The target is a PH domain-containing protein from Saprolegnia.

Target sequence: MLIHKGVLFKRGSGHGLFQRTNWKPRYFELTETHLSYYNHQGGALRGHIDVAAVDSIEMMPVDAVKTGSSASTNWRLGVCTPTRRLLLAANSEADMRAWADAFVRAAAALQRHHDRGKDTDRYVLRNA

Starting minibinder sequence: MTQEEFERKFAALKALAREAGSAFEFALVLVRWREEFEGASPKDYERVVRFLLRELRELRERR

The predicted pose of the binder on its target:
Amino acid sequence: MLIHKGVLFKRGSGHGLFQRTNWKPRYFELTETHLSYYNHQGGALRGHIDVAAVDSIEMMPVDAVKTGSSASTNWRLGVCTPTRRLLLAANSEADMRAWADAFVRAAAALQRHHDRGKDTDRYVLRNA
Amino acid sequence: MTQEEFERKFAALKALAREAGSAFEFALVLVRWREEFEGASPKDYERVVRFLLRELRELRERR
């Protein structure tokens, strides 16, 4: 189930001697299982994060600063898992909050699906 | 919203969330949370979101 979608700027990795951290636009889709991002809508998948693994959403983290001449805003989010921190820039404060809200909704939807799995030993008897 | 109002609302939310034993009961907690905290600062809003995500994870792990 698609929970939320839109374009966010994502901070790229600054690996290598001549690479810089730049904020690049990506198209994001959030479902109850994944946050996925693409070059653009209809484009190639660039990566994803498991919703089950998200343990916090940072709002306005001090180290998520604009670099260079990117078109990104200062409305920053961090999507954090035990192994990853995805830094994003939203289009406005309202958009920043809408994305945080969407992650709560996705996690709640995942939990409802998980609860149905635990209770479905009766339903596996062919109520579907 | 004042800091006192935020802390009161957050304490009430925490109490309700910790009593929820299922995703259905937790969904009832979630019905109005965004409206209740619309006036909170971004950092206070982050605190609420972090709490809710952690409670949902803990509910999943217990159940």

All structures and substitution effects described here are computed predictions, not measurements.

## Lys43 and Leu53

Q: In the binder's third helix, Lys43 hydrogen-bonds to the backbone of target Met59, and Leu53 rests against target Ser56 and Val104. What happens with Lys43 to Trp and Leu53 to Thr?

A: The variant ranks far lower than the starting design, which remains the reference, our best design so far. Trp43 only grazes target Met60, and Thr53 hardly reaches Val104. Losing the hydrogen bond or the nonpolar packing could be responsible.

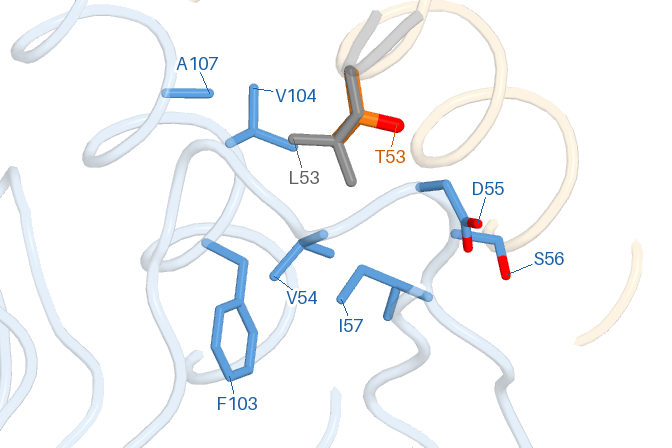
Leu53 to Thr near target Ser56 and Val104, with the old side chain gray, the new one orange and target residues blue. Here and below, any dashes link polar atoms that lie close in one sampled model; a bond that most other predictions lack is treated as absent in the text.

## Arg63

Q: The binder's last residue lies against target Lys118. How does Arg63 to Ser fare?

A: It is predicted to be beneficial and becomes the reference. Ser63 hydrogen-bonds to target His114. That bond probably helps, as may removing a positive charge beside a lysine.

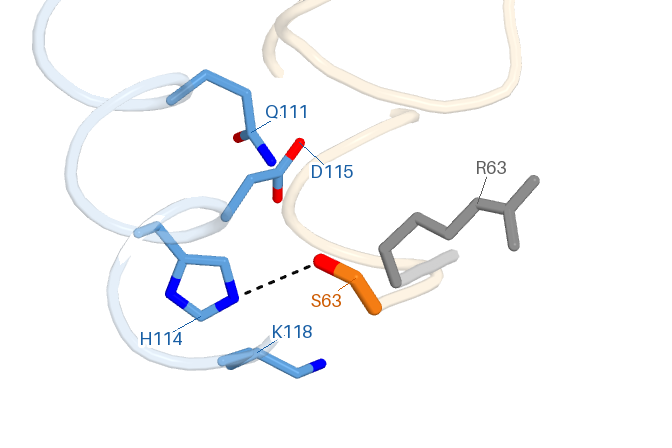
Arg63 to Ser, with target His114 and Lys118.

## Arg34

Q: In the binder's second helix, Arg34 packs against target Asp101 and forms a salt bridge with it. What does Arg34 to Lys do?

A: The prediction is neutral, and Arg34 stays. Lysine keeps both interactions, suggesting that either long, positive side chain serves.

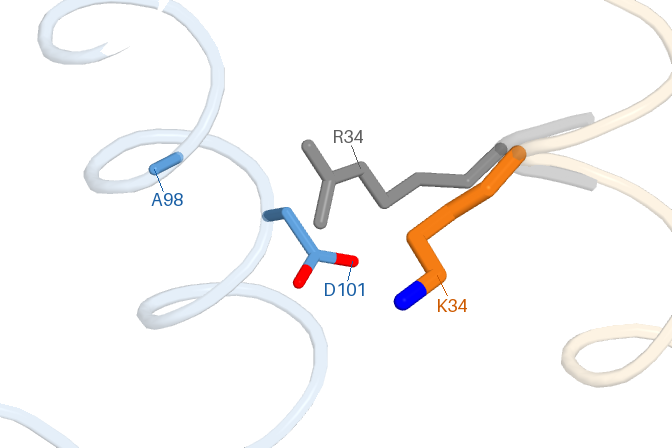
Arg34 to Lys, with target Ala98 and Asp101.

## Ala40 and Val49

Q: Binder loop residue Ala40 hydrogen-bonds through its backbone to target Arg97, while third-helix Val49 sits against target Ile57 and Val104. What follows from Ala40 to Gly with Val49 to Thr?

A: The variant ranks about level and is set aside. Gly40 keeps the bond, which needs no side chain. Thr49 loses Ile57 but still meets Val104, probably because threonine resembles valine in shape.

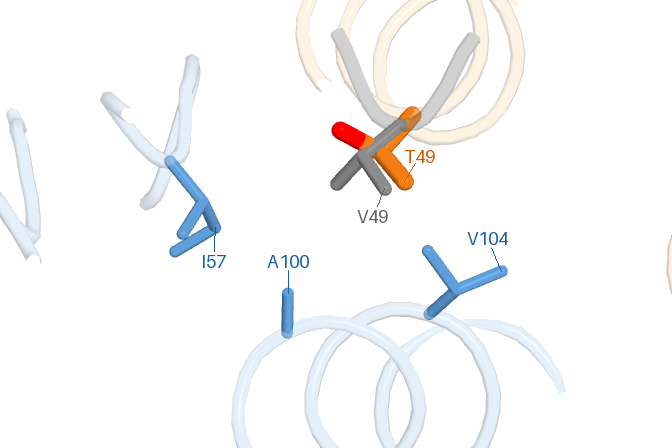
Val49 to Thr, with target Ile57, Ala100 and Val104.

## Val49

Q: Take the same binder valine, beside target Ile57 and Val104. What about Val49 to Tyr?

A: This is a large predicted loss, so Val49 stays. The binder can no longer be placed confidently on the target. Since threonine is tolerated, the likely problem is a ring too large for the space.

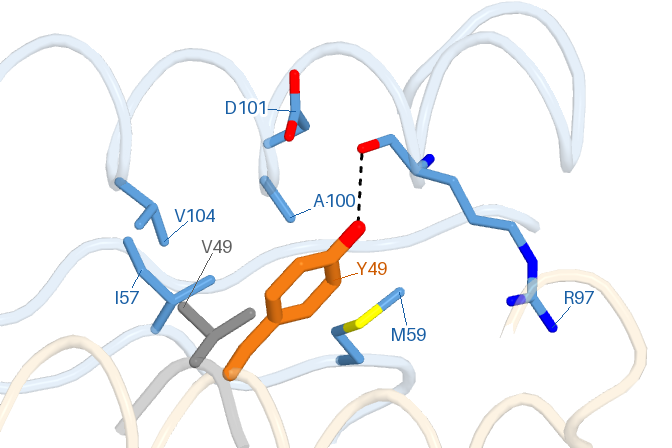
Val49 to Tyr, with target Ile57, Ala100 and Val104.

## Lys43

Q: In the current reference, binder Lys43 only brushes target Met59. Does Lys43 to Arg matter?

A: The ranking hardly moves, and the reference stands. Arg43 finds no consistent partner, so neither positive side chain appears to contribute much directly.

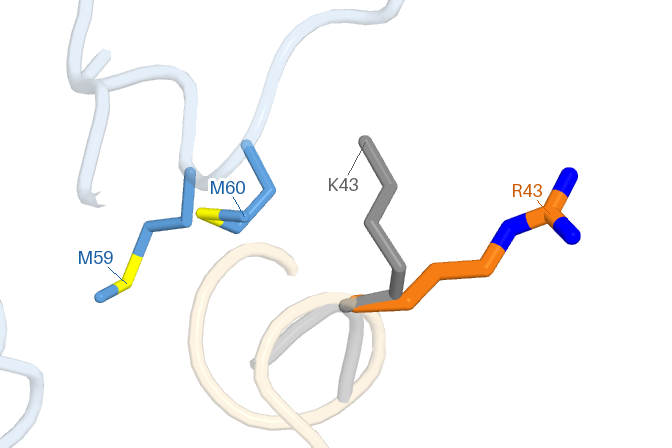
Lys43 to Arg, with target Met59 and Met60.

## Leu30 and Tyr45

Q: Leu30, in the binder's second helix, touches target Val104, and Tyr45, in its third, lies against target Met59 and Arg97. How do Leu30 to Phe and Tyr45 to Asp fare together?

A: They come out far behind in the prediction and are dropped. The binder's position becomes uncertain. Phenylalanine might crowd Val104, or aspartate might be too short and charged to cover Met59 and sit poorly near target Asp101; we cannot separate these effects.

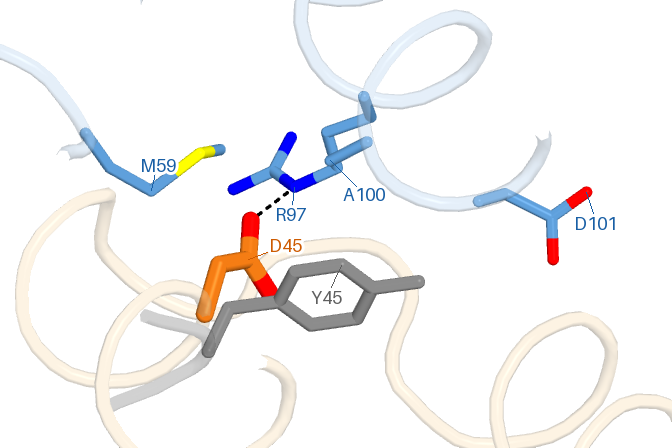
Tyr45 to Asp, with target Met59, Arg97 and Asp101.

## Glu46

Q: Glu46, in the binder's third helix, lies along Glu58 and Met59 of a target strand and hydrogen-bonds to the Met59 backbone. What does Glu46 to Tyr do?

A: It is predicted to be strongly deleterious, and Glu46 stays. Tyrosine touches both residues but loses the hydrogen bond, while binder Val49 shifts off target Ile57 and Val104. Glutamate's shape and carboxylate probably help seat the helix on this strand.

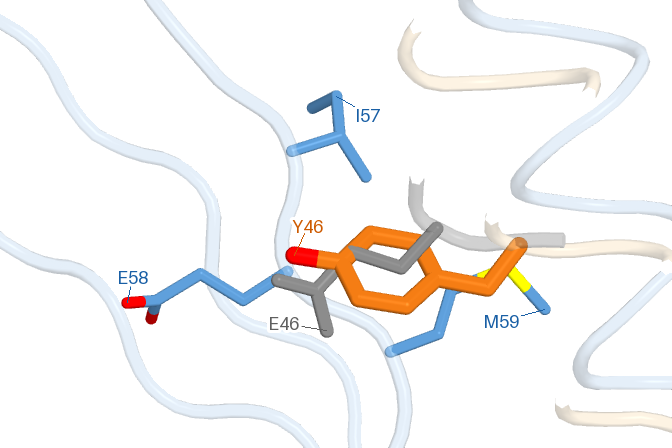
Glu46 to Tyr, with target Ile57, Glu58 and Met59.

## Ser41

Q: Binder loop residue Ser41 makes only glancing contact with target Arg97. What comes of Ser41 to Lys?

A: Neither gain nor loss is predicted, and the reference is unchanged. Lys41 is equally peripheral, which may explain why its charge is tolerated near an arginine.

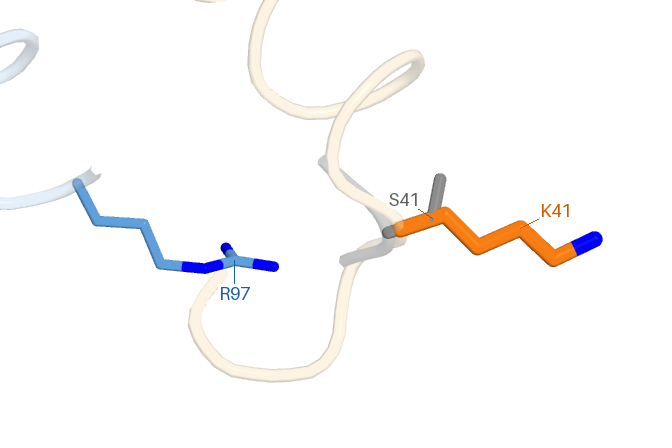
Ser41 to Lys, with target Arg97.

## Lys43 and Arg60

Q: Binder Lys43 skims target Met59. Late in the same helix, Arg60 touches target Gln111 and shares a backbone hydrogen bond with it. What about Lys43 to Phe with Arg60 to Leu?

A: The pair ranks lower and is discarded. Phe43 grazes target Met60, while Leu60 keeps the Gln111 contacts and adds target His114. Binder Leu30 loses its packing on target Val104, but that also happens in neutral variants, so the contacts leave this result unexplained.

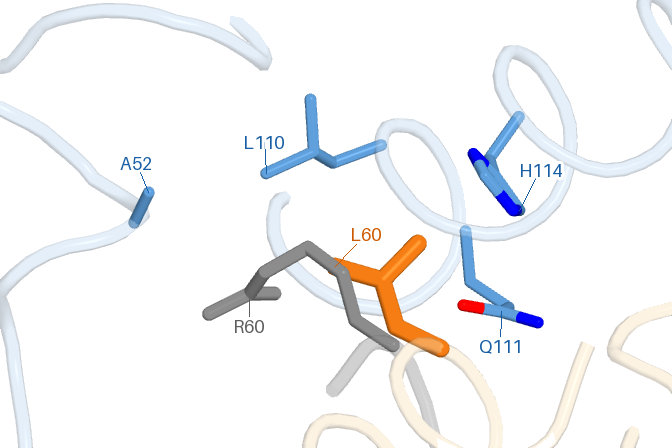
Arg60 to Leu, with target Gln111 and His114.

## Pro42 and Arg57

Q: Pro42 opens the binder's third helix, against target Met60. Farther along, Arg57 hydrogen-bonds to the backbones of target Ala53 and Val54 and rests on Asp55. What follows from Pro42 to Gly and Arg57 to Leu?

A: Together they are predicted to be neutral, and neither is kept. Gly42 leaves Met60, and Leu57 loses the hydrogen bonds but stays against Asp55. New packing by binder Val49 on target Ala100 and binder Leu53 on target Ile57 may compensate.

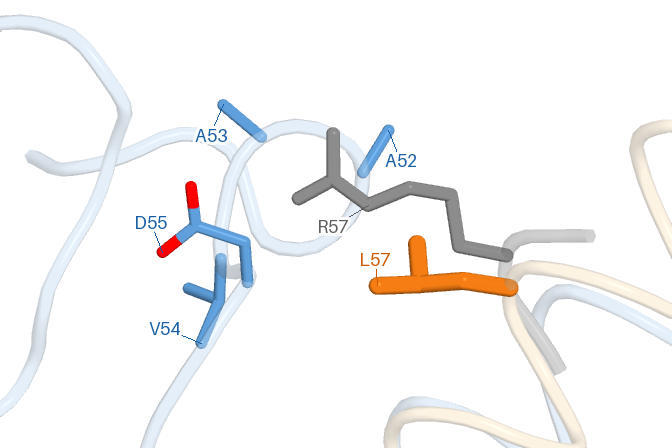
Arg57 to Leu, with target Ala53, Val54 and Asp55.

## Ser41 and Glu46

Q: Binder Ser41 skirts target Arg97, while binder Glu46 touches target Glu58 and Met59 and bonds to the latter's backbone. How do Ser41 to Glu and Glu46 to Asp fare?

A: They rank far lower, leaving the reference in place. Glu41 remains peripheral. Asp46 keeps the hydrogen bond but loses Glu58, and binder Pro42 leaves target Met60. Aspartate's shorter reach is the likelier cause, though it is not isolated. Alongside the tyrosine result, this suggests position 46 needs both length and hydrogen bonding.

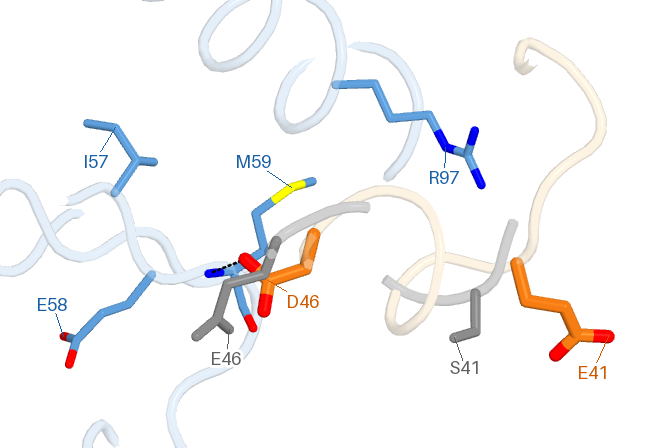
Glu46 to Asp and Ser41 to Glu, with target Glu58, Met59 and Arg97.

## Pro42

Q: Binder Pro42 rests on target Met60. What does Pro42 to Gly do alone?

A: The variant comes out level in the prediction, and Pro42 stays. Glycine only brushes target Met59 and Arg97, so the Met60 contact seems dispensable.

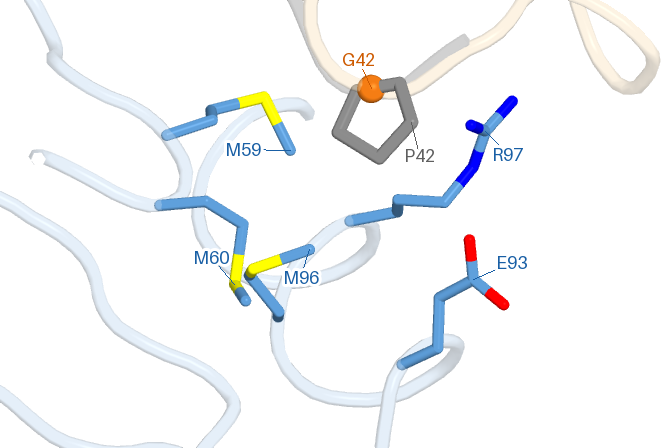
Pro42 to Gly, with target Met59, Met60 and Arg97.

## Leu52

Q: Leu52, midway along the binder's third helix, presses against target Val104. What happens with Leu52 to Tyr?

A: A large predicted loss follows, so Leu52 is retained. Tyr52 still meets Val104, but binder Trp33 loses its packing against target Asp101. The bulkier ring may disturb how the binder's helices fit together over the target.

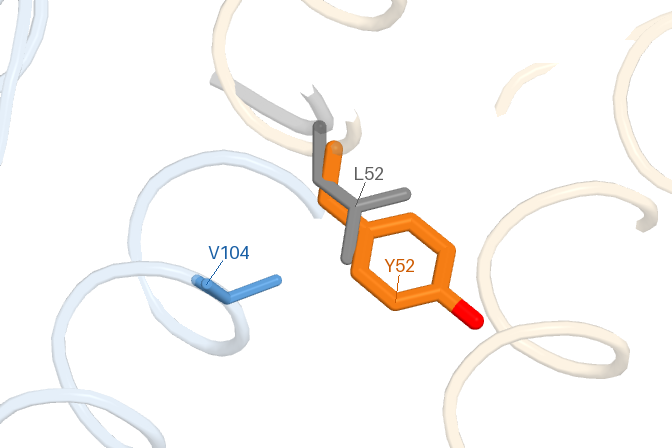
Leu52 to Tyr, with target Val104.

## Arg57

Q: Binder Arg57 bonds to the backbones of target Ala53 and Val54 and touches Asp55. What about Arg57 to Tyr?

A: It is predicted to be deleterious and is not kept. Tyr57 makes no lasting target contact, and binder Arg50 and Leu53 both leave target Ser56. Leucine at least stayed against Asp55, so the rigid ring may simply fit this edge poorly.

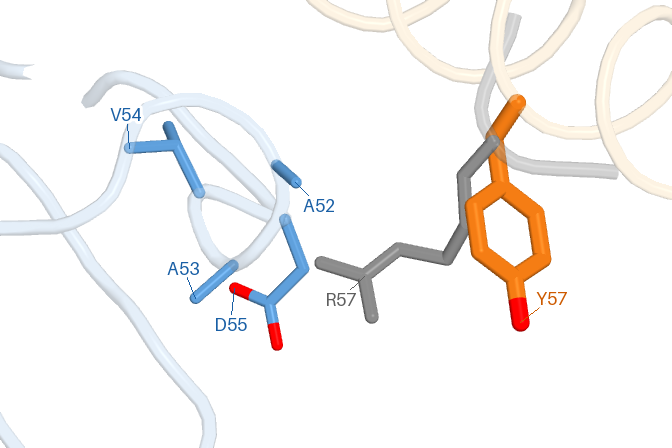
Arg57 to Tyr, with target Ala53, Val54 and Asp55.

## Gly21 and Arg57

Q: Binder loop residue Gly21 has no regular target partner, whereas binder Arg57 engages target Ala53, Val54 and Asp55. How do Gly21 to Arg and Arg57 to Lys fare?

A: The pair comes out ahead in the prediction and becomes the reference. Arg21 has no regular partner either, Lys57 keeps only the bond to the Ala53 backbone, and binder Arg34 loses its salt bridge to target Asp101. These contacts do not explain the gain, and neither substitution can be credited alone.

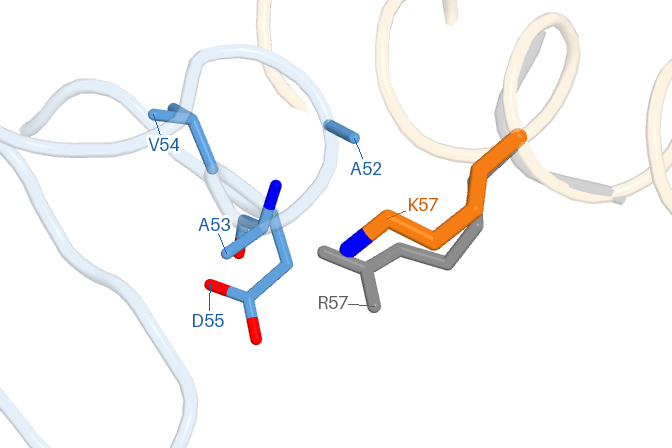
Arg57 to Lys, with target Ala53, Val54 and Asp55.

## Lys57

Q: Binder Lys57 now hydrogen-bonds to the backbone of target Ala53. What does Lys57 to Glu do?

A: It ranks far lower, and Lys57 stays. Glu57 loses the bond and only grazes target Asp55. As uncharged leucine was tolerated without such bonds, the likely trouble is negative charge facing an aspartate and backbone carbonyl oxygens.

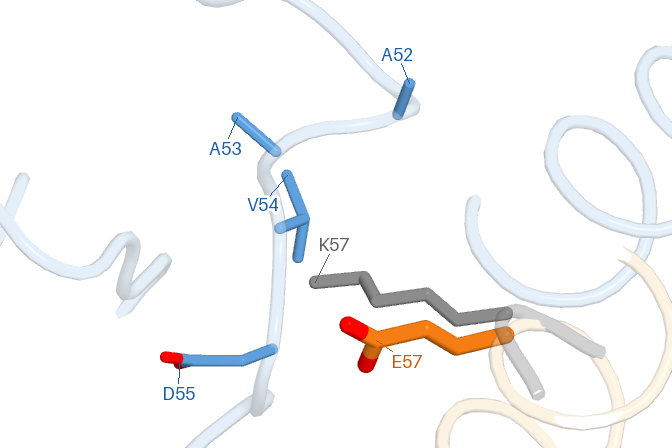
Lys57 to Glu, with target Ala53 and Asp55.

## Trp33 and Tyr45

Q: Trp33, in the binder's second helix, lies against target Asp101 and Val104. Binder Tyr45 touches target Met59, Arg97 and Asp101, hydrogen-bonding to the aspartate. What follows from Trp33 to Tyr with Tyr45 to Met?

A: This is a predicted gain, and both are carried forward. Tyr33 now supplies a hydrogen bond to Asp101, Met45 nestles against Met59, and binder Arg54 gains a bond to the backbone of target Asp55. The pair may divide the polar and nonpolar work more effectively, though neither is tested alone.

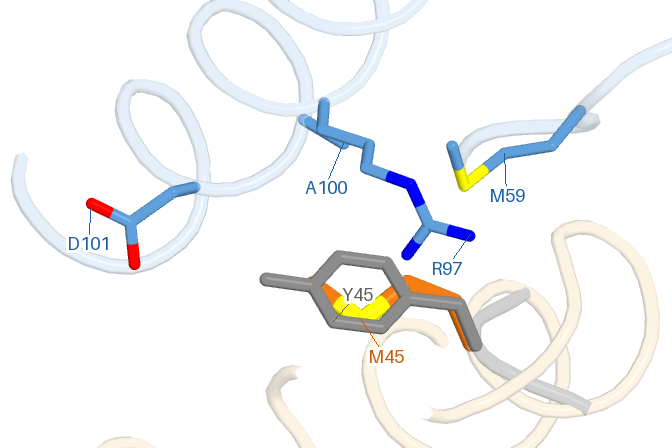
Tyr45 to Met, with target Met59, Arg97 and Asp101.

## What the target wants

The best design carries Gly21 to Arg, Trp33 to Tyr, Tyr45 to Met, Arg57 to Lys and Arg63 to Ser. It ranks far higher than the start, and its interface is predicted with confidence.

Final sequence: MTQEEFERKFAALKALAREARSAFEFALVLVRYREEFEGASPKDMERVVRFLLRELKELRERS

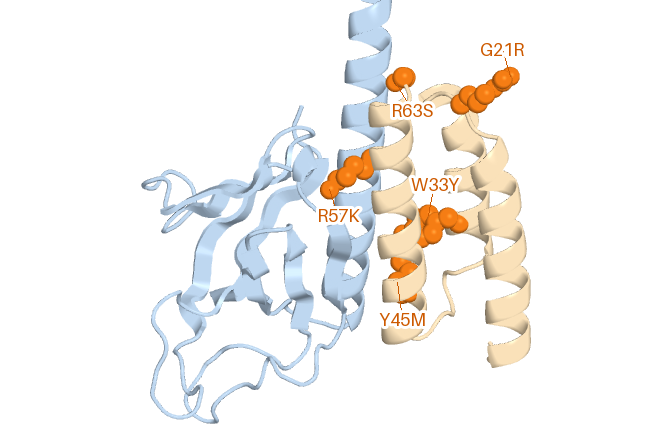
The whole final complex, with the target pale blue, the binder pale orange and side chains that differ from the start as orange spheres.

The predictions favor compact, mostly nonpolar side chains at the center: binder Val49 and Leu52 against target Val104, with Met45 against target Met59. Binder Leu53 on target Ser56 and Leu56 on target Ala107, Ala108 and Gln111 extend this packing, though neither is varied alone.

Around that center, they favor well-placed polar groups. Binder Glu46 reaches the backbone of target Met59, Lys57 bonds to the backbone of target Ala53, and Tyr33 and a positive residue at 34 face target Asp101. At binder position 63, serine is preferred to arginine near target His114 and Lys118. Positions 41 to 43 tolerate the single substitutions tried.

In the binder, the predictions argue against tyrosine at 46, 49, 52 or 57, against negative charge at 57 and, less certainly, against aspartate at 45 or 46.